Student: The target is the ribosomal silencing factor RsfS from a Verrucomicrobiales bacterium, and the site spans helices, strands and loops.

Target sequence: MPNKTPETAPRQLAILCAELADKVKAEDVRVLDVRGVSGVTDYFVLATGNNEPHVRAIWNEIARRTKELHLTTTRNPEGARSGKWVVLDFYDVVVHVLHRDQRTEYDLDALWNDAPTVPLPFIEKATA

Starting minibinder, 82 residues: NIFKEALKAIYELMYYRPLFESPSEESKVFLDKLEEMLEDFAKRAREAIKDDDEDAQDILKIFKTLFERIVERLEEKIKRAQ

Folding the sequences together gives this model.
Amino acid sequence: MPNKTPETAPRQLAILCAELADKVKAEDVRVLDVRGVSGVTDYFVLATGNNEPHVRAIWNEIARRTKELHLTTTRNPEGARSGKWVVLDFYDVVVHVLHRDQRTEYDLDALWNDAPTVPLPFIEKATA
Amino acid sequence: NIFKEALKAIYELMYYRPLFESPSEESKVFLDKLEEMLEDFAKRAREAIKDDDEDAQDILKIFKTLFERIVERLEEKIKRAQ
């Protein structure tokens, strides 16, 4: 059911972005609740692609679906051409889709180590 | 690596929450510092990134945009507090 209201919560948007990334087999998908840590945004979404076309597939799926829901980005996706690092900025949610090499090199997970992780029960466990 | 240093700087800026929670004249001084950091990043990226590295050019644009978004969000919070 389409809904044009601005009442989509940032947390729900972040979880949706993570779910969409997982749908196209993104690796190391995480949602970080940075409301208690950062004054700049409410949630970060991290997702990893294995190669440049995979990075593009991940961000394209997120962009396509959020556009269908009339969710506004503040800017066009940055880095979309290279397929190394793409940022989708929804103001209260910032999505980072990175190539595996850039995810490891920049280690964004460690930068926000103090931020709580939002549970994502739809993500398959990598190990037990 | 110039990009890792930029991320560390962004991280430290984000942890300086008092400027974002109670904007003031100190927040405006902080904006000047952000501009200096962006200029320093641009200069150092120019020195560290080889001219023929097109992928690094695209990543540089991402970092410039991330810094700009931090500035914009702080400016918006300052306006809302006034």

How do they meet?

Tutor: All structures and outcomes here are computed rather than measured, and could be mistaken. Binder helix 1 lies against the target's hydrophobic Tyr106, Leu108, Leu111 and Trp112. Helix 2 meets the target's Gly36 to Val40 loop, and helix 4 crosses its Trp85, Asp89 and Tyr91.

Student: How does the binder mutation F20Y affect the bound state?

Tutor: It is predicted to destabilise it, so the start remains the running best. Phe20 in binder helix 2 rests against target Gly39 and Val40. Tyrosine adds only a hydroxyl, and with no reliable pose for this variant, the cause is unclear.

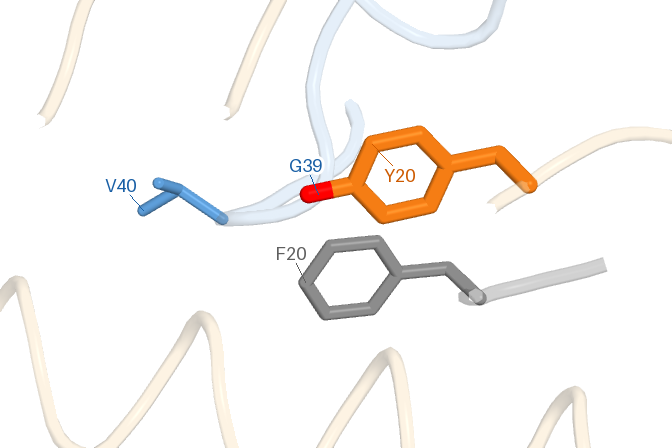
F20Y beside target Gly39 and Val40, with the old side chain gray, the new one orange and target residues blue. Only one of the repeated predictions is pictured each time, with dashes for its possible hydrogen bonds; the description keeps to bonds found in a majority of the models.

Student: Does M14F/E72A improve complementarity?

Tutor: No, predicted binding worsens, and both are dropped. Binder Met14 nestles against target Val40, Phe44 and Trp112, while binder Glu72 only grazes target Arg75. A rigid ring may fit differently from flexible methionine, but the new pose is uncertain and neither mutation is isolated.

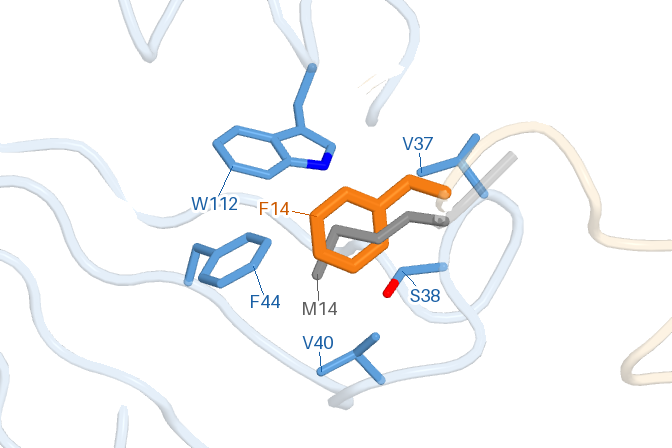
M14F with target Val40, Phe44 and Trp112.

Student: How would Y15K change engagement with the target?

Tutor: It strengthens predicted engagement and becomes the running best. Tyr15 in binder helix 1 hydrogen-bonds to target Asp114. Lysine makes a salt bridge there instead, hydrogen-bonds to the target's Leu111 backbone and touches its Trp112. Pairing opposite charges plausibly helps.

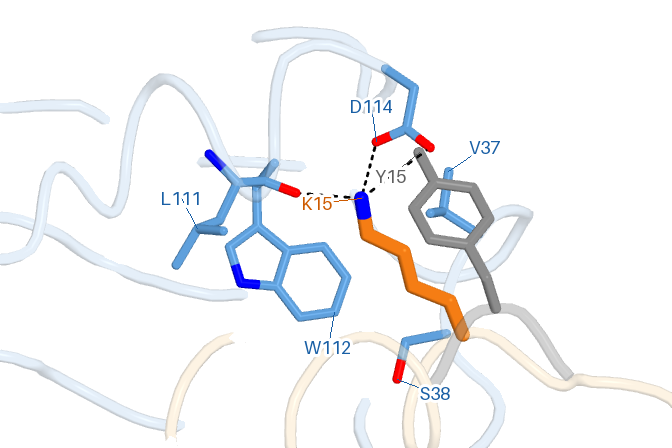
Y15K with target Leu111, Trp112 and Asp114.

Student: Is the effect of N1Y/E72P on affinity positive, negative or null?

Tutor: Strongly negative in the prediction, so neither stays. In the running best, binder Asn1 hydrogen-bonds to target Glu105, and binder Glu72 pairs with target Arg75. The variant cannot be placed reliably. Proline lacks a backbone amide hydrogen and may disrupt helix 4, though N1Y could contribute.

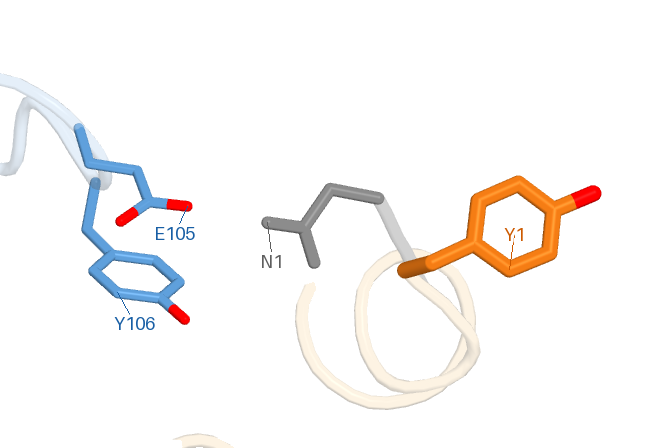
N1Y near target Glu105 and Tyr106, with the variant laid onto the earlier design's pose.

Student: Explain what L7I/T65V does to binding.

Tutor: It leaves predicted binding about the same and is not kept. Binder Ile7 retains leucine's contacts with target Trp85 and Tyr106 but loses Leu111. Binder Val65 touches target Arg75 as well as Glu78. Small gains and losses may cancel.

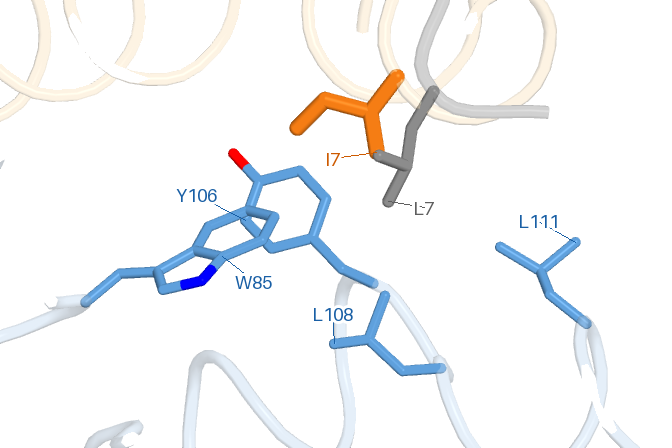
L7I with target Trp85, Tyr106 and Leu111.

Student: How would you characterise the impact of K15V/F20W/F63G on the bound state?

Tutor: The modelled bound state is destabilised, so the running best stands. Binder Val15 cannot form the salt bridge to target Asp114, and Gly63 has no ring to lay against target Trp85. Binder Trp20 touches the same loop residues as phenylalanine. Either loss could matter, as could glycine's tendency to loosen helices.

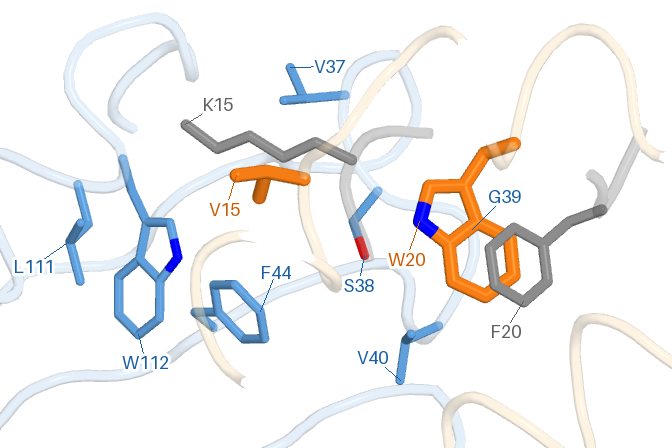
K15V and F20W with target Val37, Gly39, Val40 and Trp112.

Student: Does K4L/L7N improve the fit?

Tutor: No, predicted binding is far worse, and both are discarded. Binder Lys4 lies along target Glu105 and Tyr106, and binder Leu7 against target Trp85, Tyr106 and Leu111. No dependable pose emerges. Polar asparagine probably suits that hydrophobic patch poorly, but K4L may share responsibility.

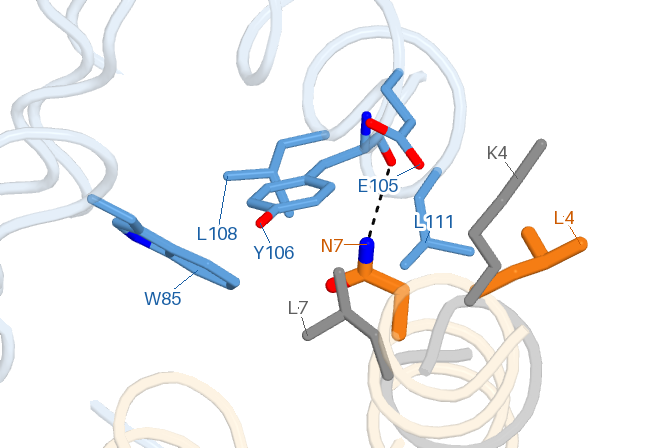
K4L/L7N with target Trp85, Glu105, Tyr106 and Leu111.

Student: How would K15L/R73M change engagement?

Tutor: It greatly weakens predicted engagement, so neither is kept. Arg73 in binder helix 4 hydrogen-bonds to the target backbone at Gly39 and Val40 and pairs with its Asp92. Methionine cannot supply those bonds, nor can leucine replace the bridge to target Asp114. Losing both charges may explain why no clear pose remains.

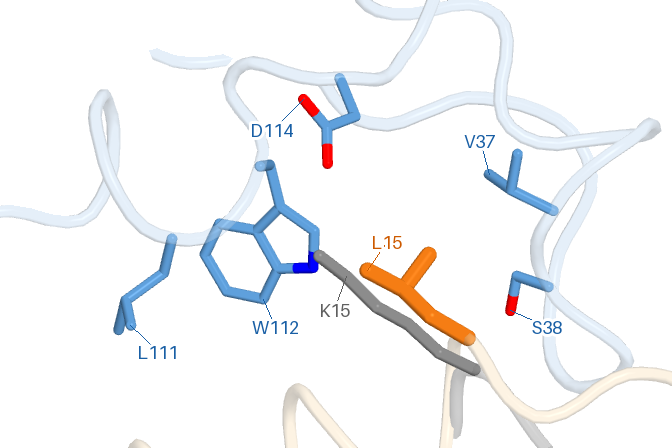
K15L with target Leu111, Trp112 and Asp114.

Student: Is the effect of R17H/R73M on affinity positive, negative or null?

Tutor: Negative, as computed, and the running best is unchanged. Arg17 in binder helix 2 lines target Gly36, Val37 and Ser38; where histidine would sit is unresolved. Both variants containing R73M fare worse, suggesting that binder Arg73 matters, though neither isolates it.

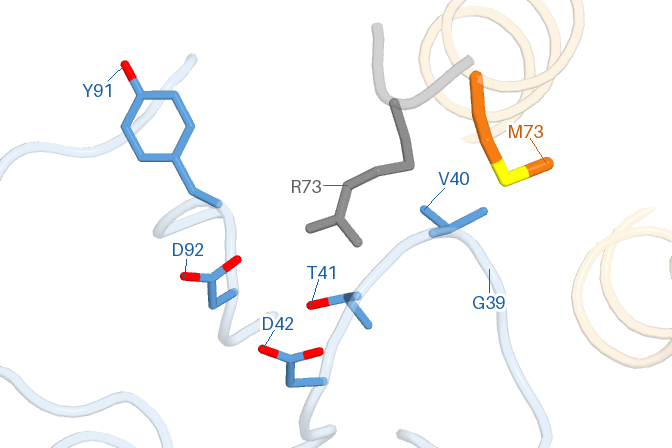
R73M with target Gly39, Val40, Tyr91 and Asp92.

Student: Explain what R17K/I62V does to binding.

Tutor: It enhances predicted binding, and both carry forward. Binder Lys17 keeps the loop contacts and adds hydrogen bonds to the target backbone at Arg35 and Ser38. The smaller binder Val62 retains target Trp85 but gives up Glu78 and Val87, while binder Leu66 now reaches that tryptophan. The new bonds may help, though the mutations share the credit.

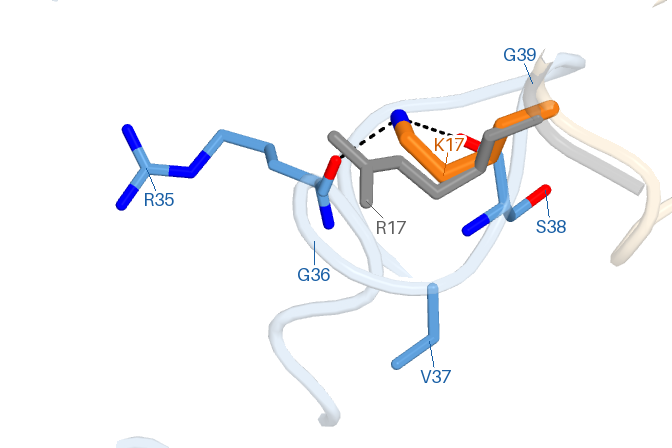
R17K beside target Arg35 to Gly39.

Student: What is the impact of F20Y/R69I on the bound state?

Tutor: It is predicted to be stabilised, giving a new running best. Binder Tyr20 still covers target Gly39 and Val40. Binder Ile69 touches target Asp89 without arginine's salt bridge, while binder Glu68 gains a bridge to target Arg75. Since F20Y alone hurts the starting design, the gain may come from R69I or the changed background.

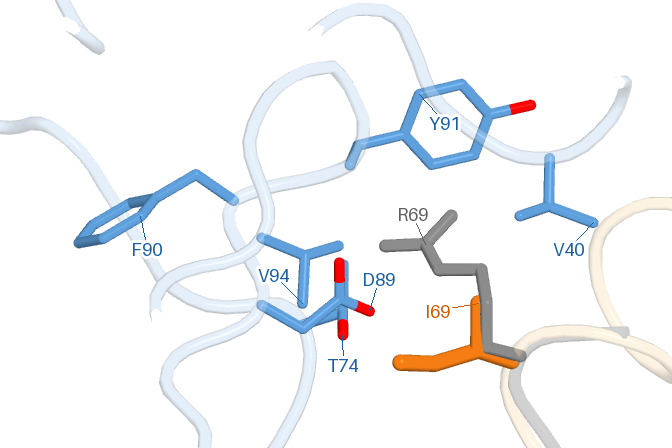
R69I with target Asp89, Tyr91 and Val94.

Student: Does Y11T/T65F improve complementarity?

Tutor: Yes, predicted binding improves, and both are kept. In binder helix 4, Thr65 touches only target Val87, whereas phenylalanine also spans Arg75, Glu78 and Asp89. In helix 1, Thr11 retains target Trp112 but loses Leu108 and Leu111. The new ring's wider coverage may outweigh that loss, since even charged side chains offer carbon surfaces for packing.

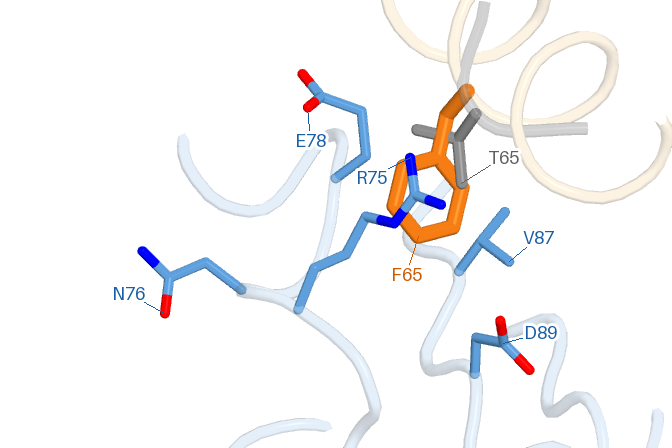
T65F with target Arg75, Glu78, Val87 and Asp89.

Student: How would L7Y change engagement?

Tutor: It sharply weakens predicted engagement, so leucine stays. Binder Tyr7 touches the same target residues, Trp85, Tyr106, Leu108 and Leu111, so its contacts do not explain the drop. Binder Leu66 loses target Trp85, hinting that the larger ring crowds the patch.

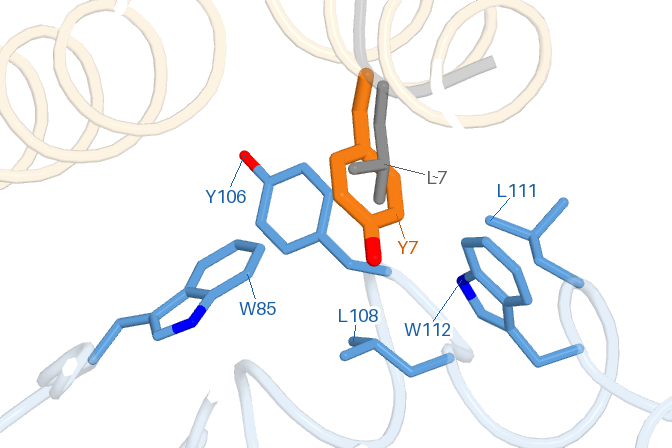
L7Y with target Trp85, Tyr106, Leu108 and Leu111.

Student: Is the effect of M14Y/D58E on affinity positive, negative or null?

Tutor: Roughly null in the prediction, and neither is adopted. Binder Tyr14 adds contact with target Phe44 and preserves its own backbone's hydrogen bonds to target Ser38 and Gly39. Either acid at binder position 58 touches target Ser82. Extra contact need not bring a benefit.

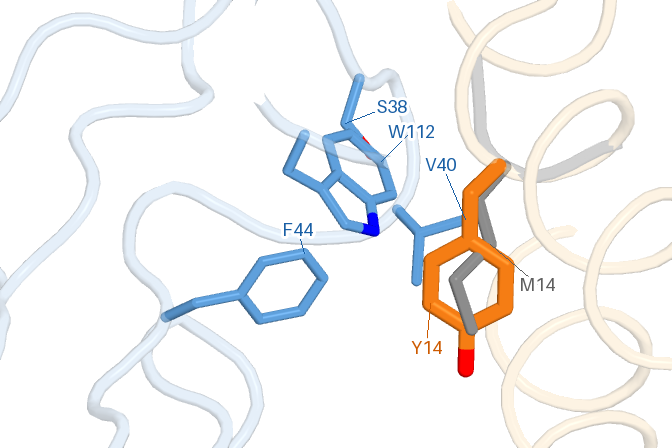
M14Y with target Ser38, Val40, Phe44 and Trp112.

Student: Explain what L66A/R73D does to binding.

Tutor: It severely impairs predicted binding and is dropped. Binder Leu66 sits against target Trp85 and Val87. Binder Arg73 now bonds to the target backbone at Val40 and Tyr91 and pairs with its Asp89. The variant has no trustworthy pose, but alanine could leave a gap, and aspartate could repel that acid.

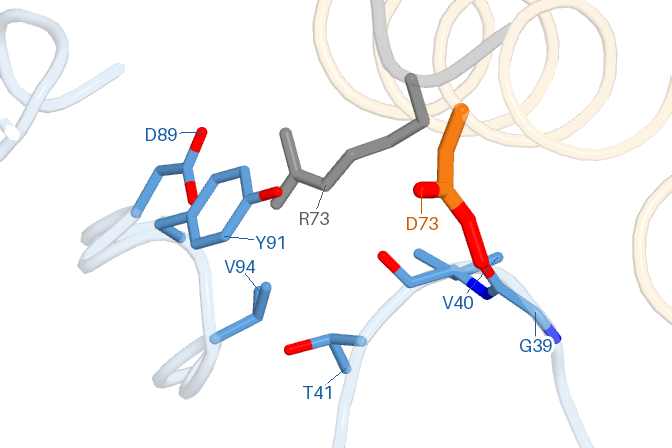
R73D with target Val40, Asp89 and Tyr91.

Student: How does E12A/E72L/E76D affect the bound state?

Tutor: It stabilises the modelled complex, and all three are kept. Binder position 12 makes no lasting target contact either way. Binder Leu72 trades a salt bridge for packing against target Arg75, and removes a negative charge near target Asp89. Binder Asp76 keeps the hydrogen bond to target Tyr91. Reduced repulsion may help, though no mutation is isolated.

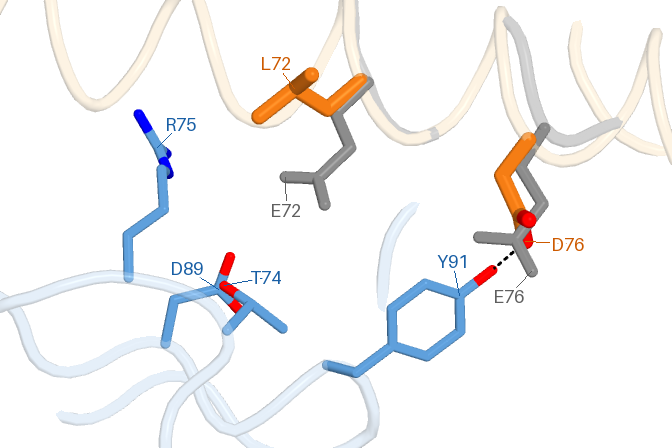
E72L and E76D with target Arg75, Asp89 and Tyr91.

Student: Which design is best overall?

Tutor: That last variant, predicted to bind far better than the start. It carries Y11T/E12A/Y15K/R17K/F20Y/I62V/T65F/R69I/E72L/E76D.

Final sequence: NIFKEALKAITALMKYKPLYESPSEESKVFLDKLEEMLEDFAKRAREAIKDDDEDAQDILKVFKFLFEIIVLRLEDKIKRAQ

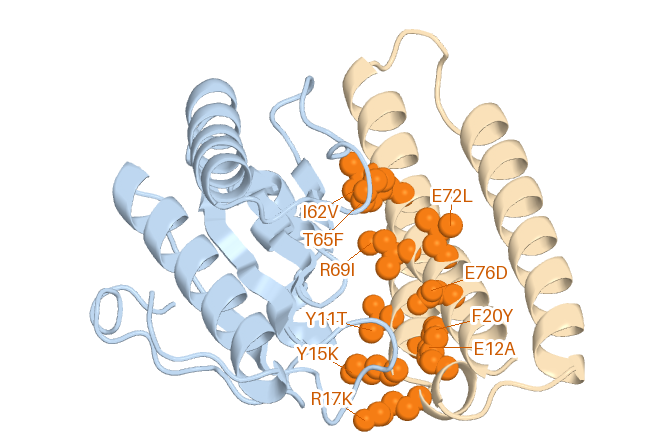
The final complex, with the target pale blue, the binder pale orange and side chains that differ from the start as orange spheres.

Student: What does this target want from a binder?

Tutor: The predictions favor leucine at binder position 7, against the target's Trp85, Tyr106, Leu108 and Leu111, with isoleucine apparently tolerated. They favor lysine at 15 to pair with target Asp114, the only gain traced to a single mutation.

Evidence from combined mutations is less direct. It favors lysine at binder position 17 for backbone hydrogen bonds, and arginine at 73 for both backbone bonds and a salt bridge. Along helix 4, it favors hydrophobic Val62, Phe63, Phe65, Leu66, Ile69 and Leu72, covering the target's strands and its Arg75. Binder position 14 appears to accept methionine or tyrosine, while tyrosine at 20 seems to depend on context.

The predictions argue against tyrosine or asparagine at binder position 7, removing the positive charges at 15 and 73, stripping the side chains at 63 and 66, and putting proline in helix 4.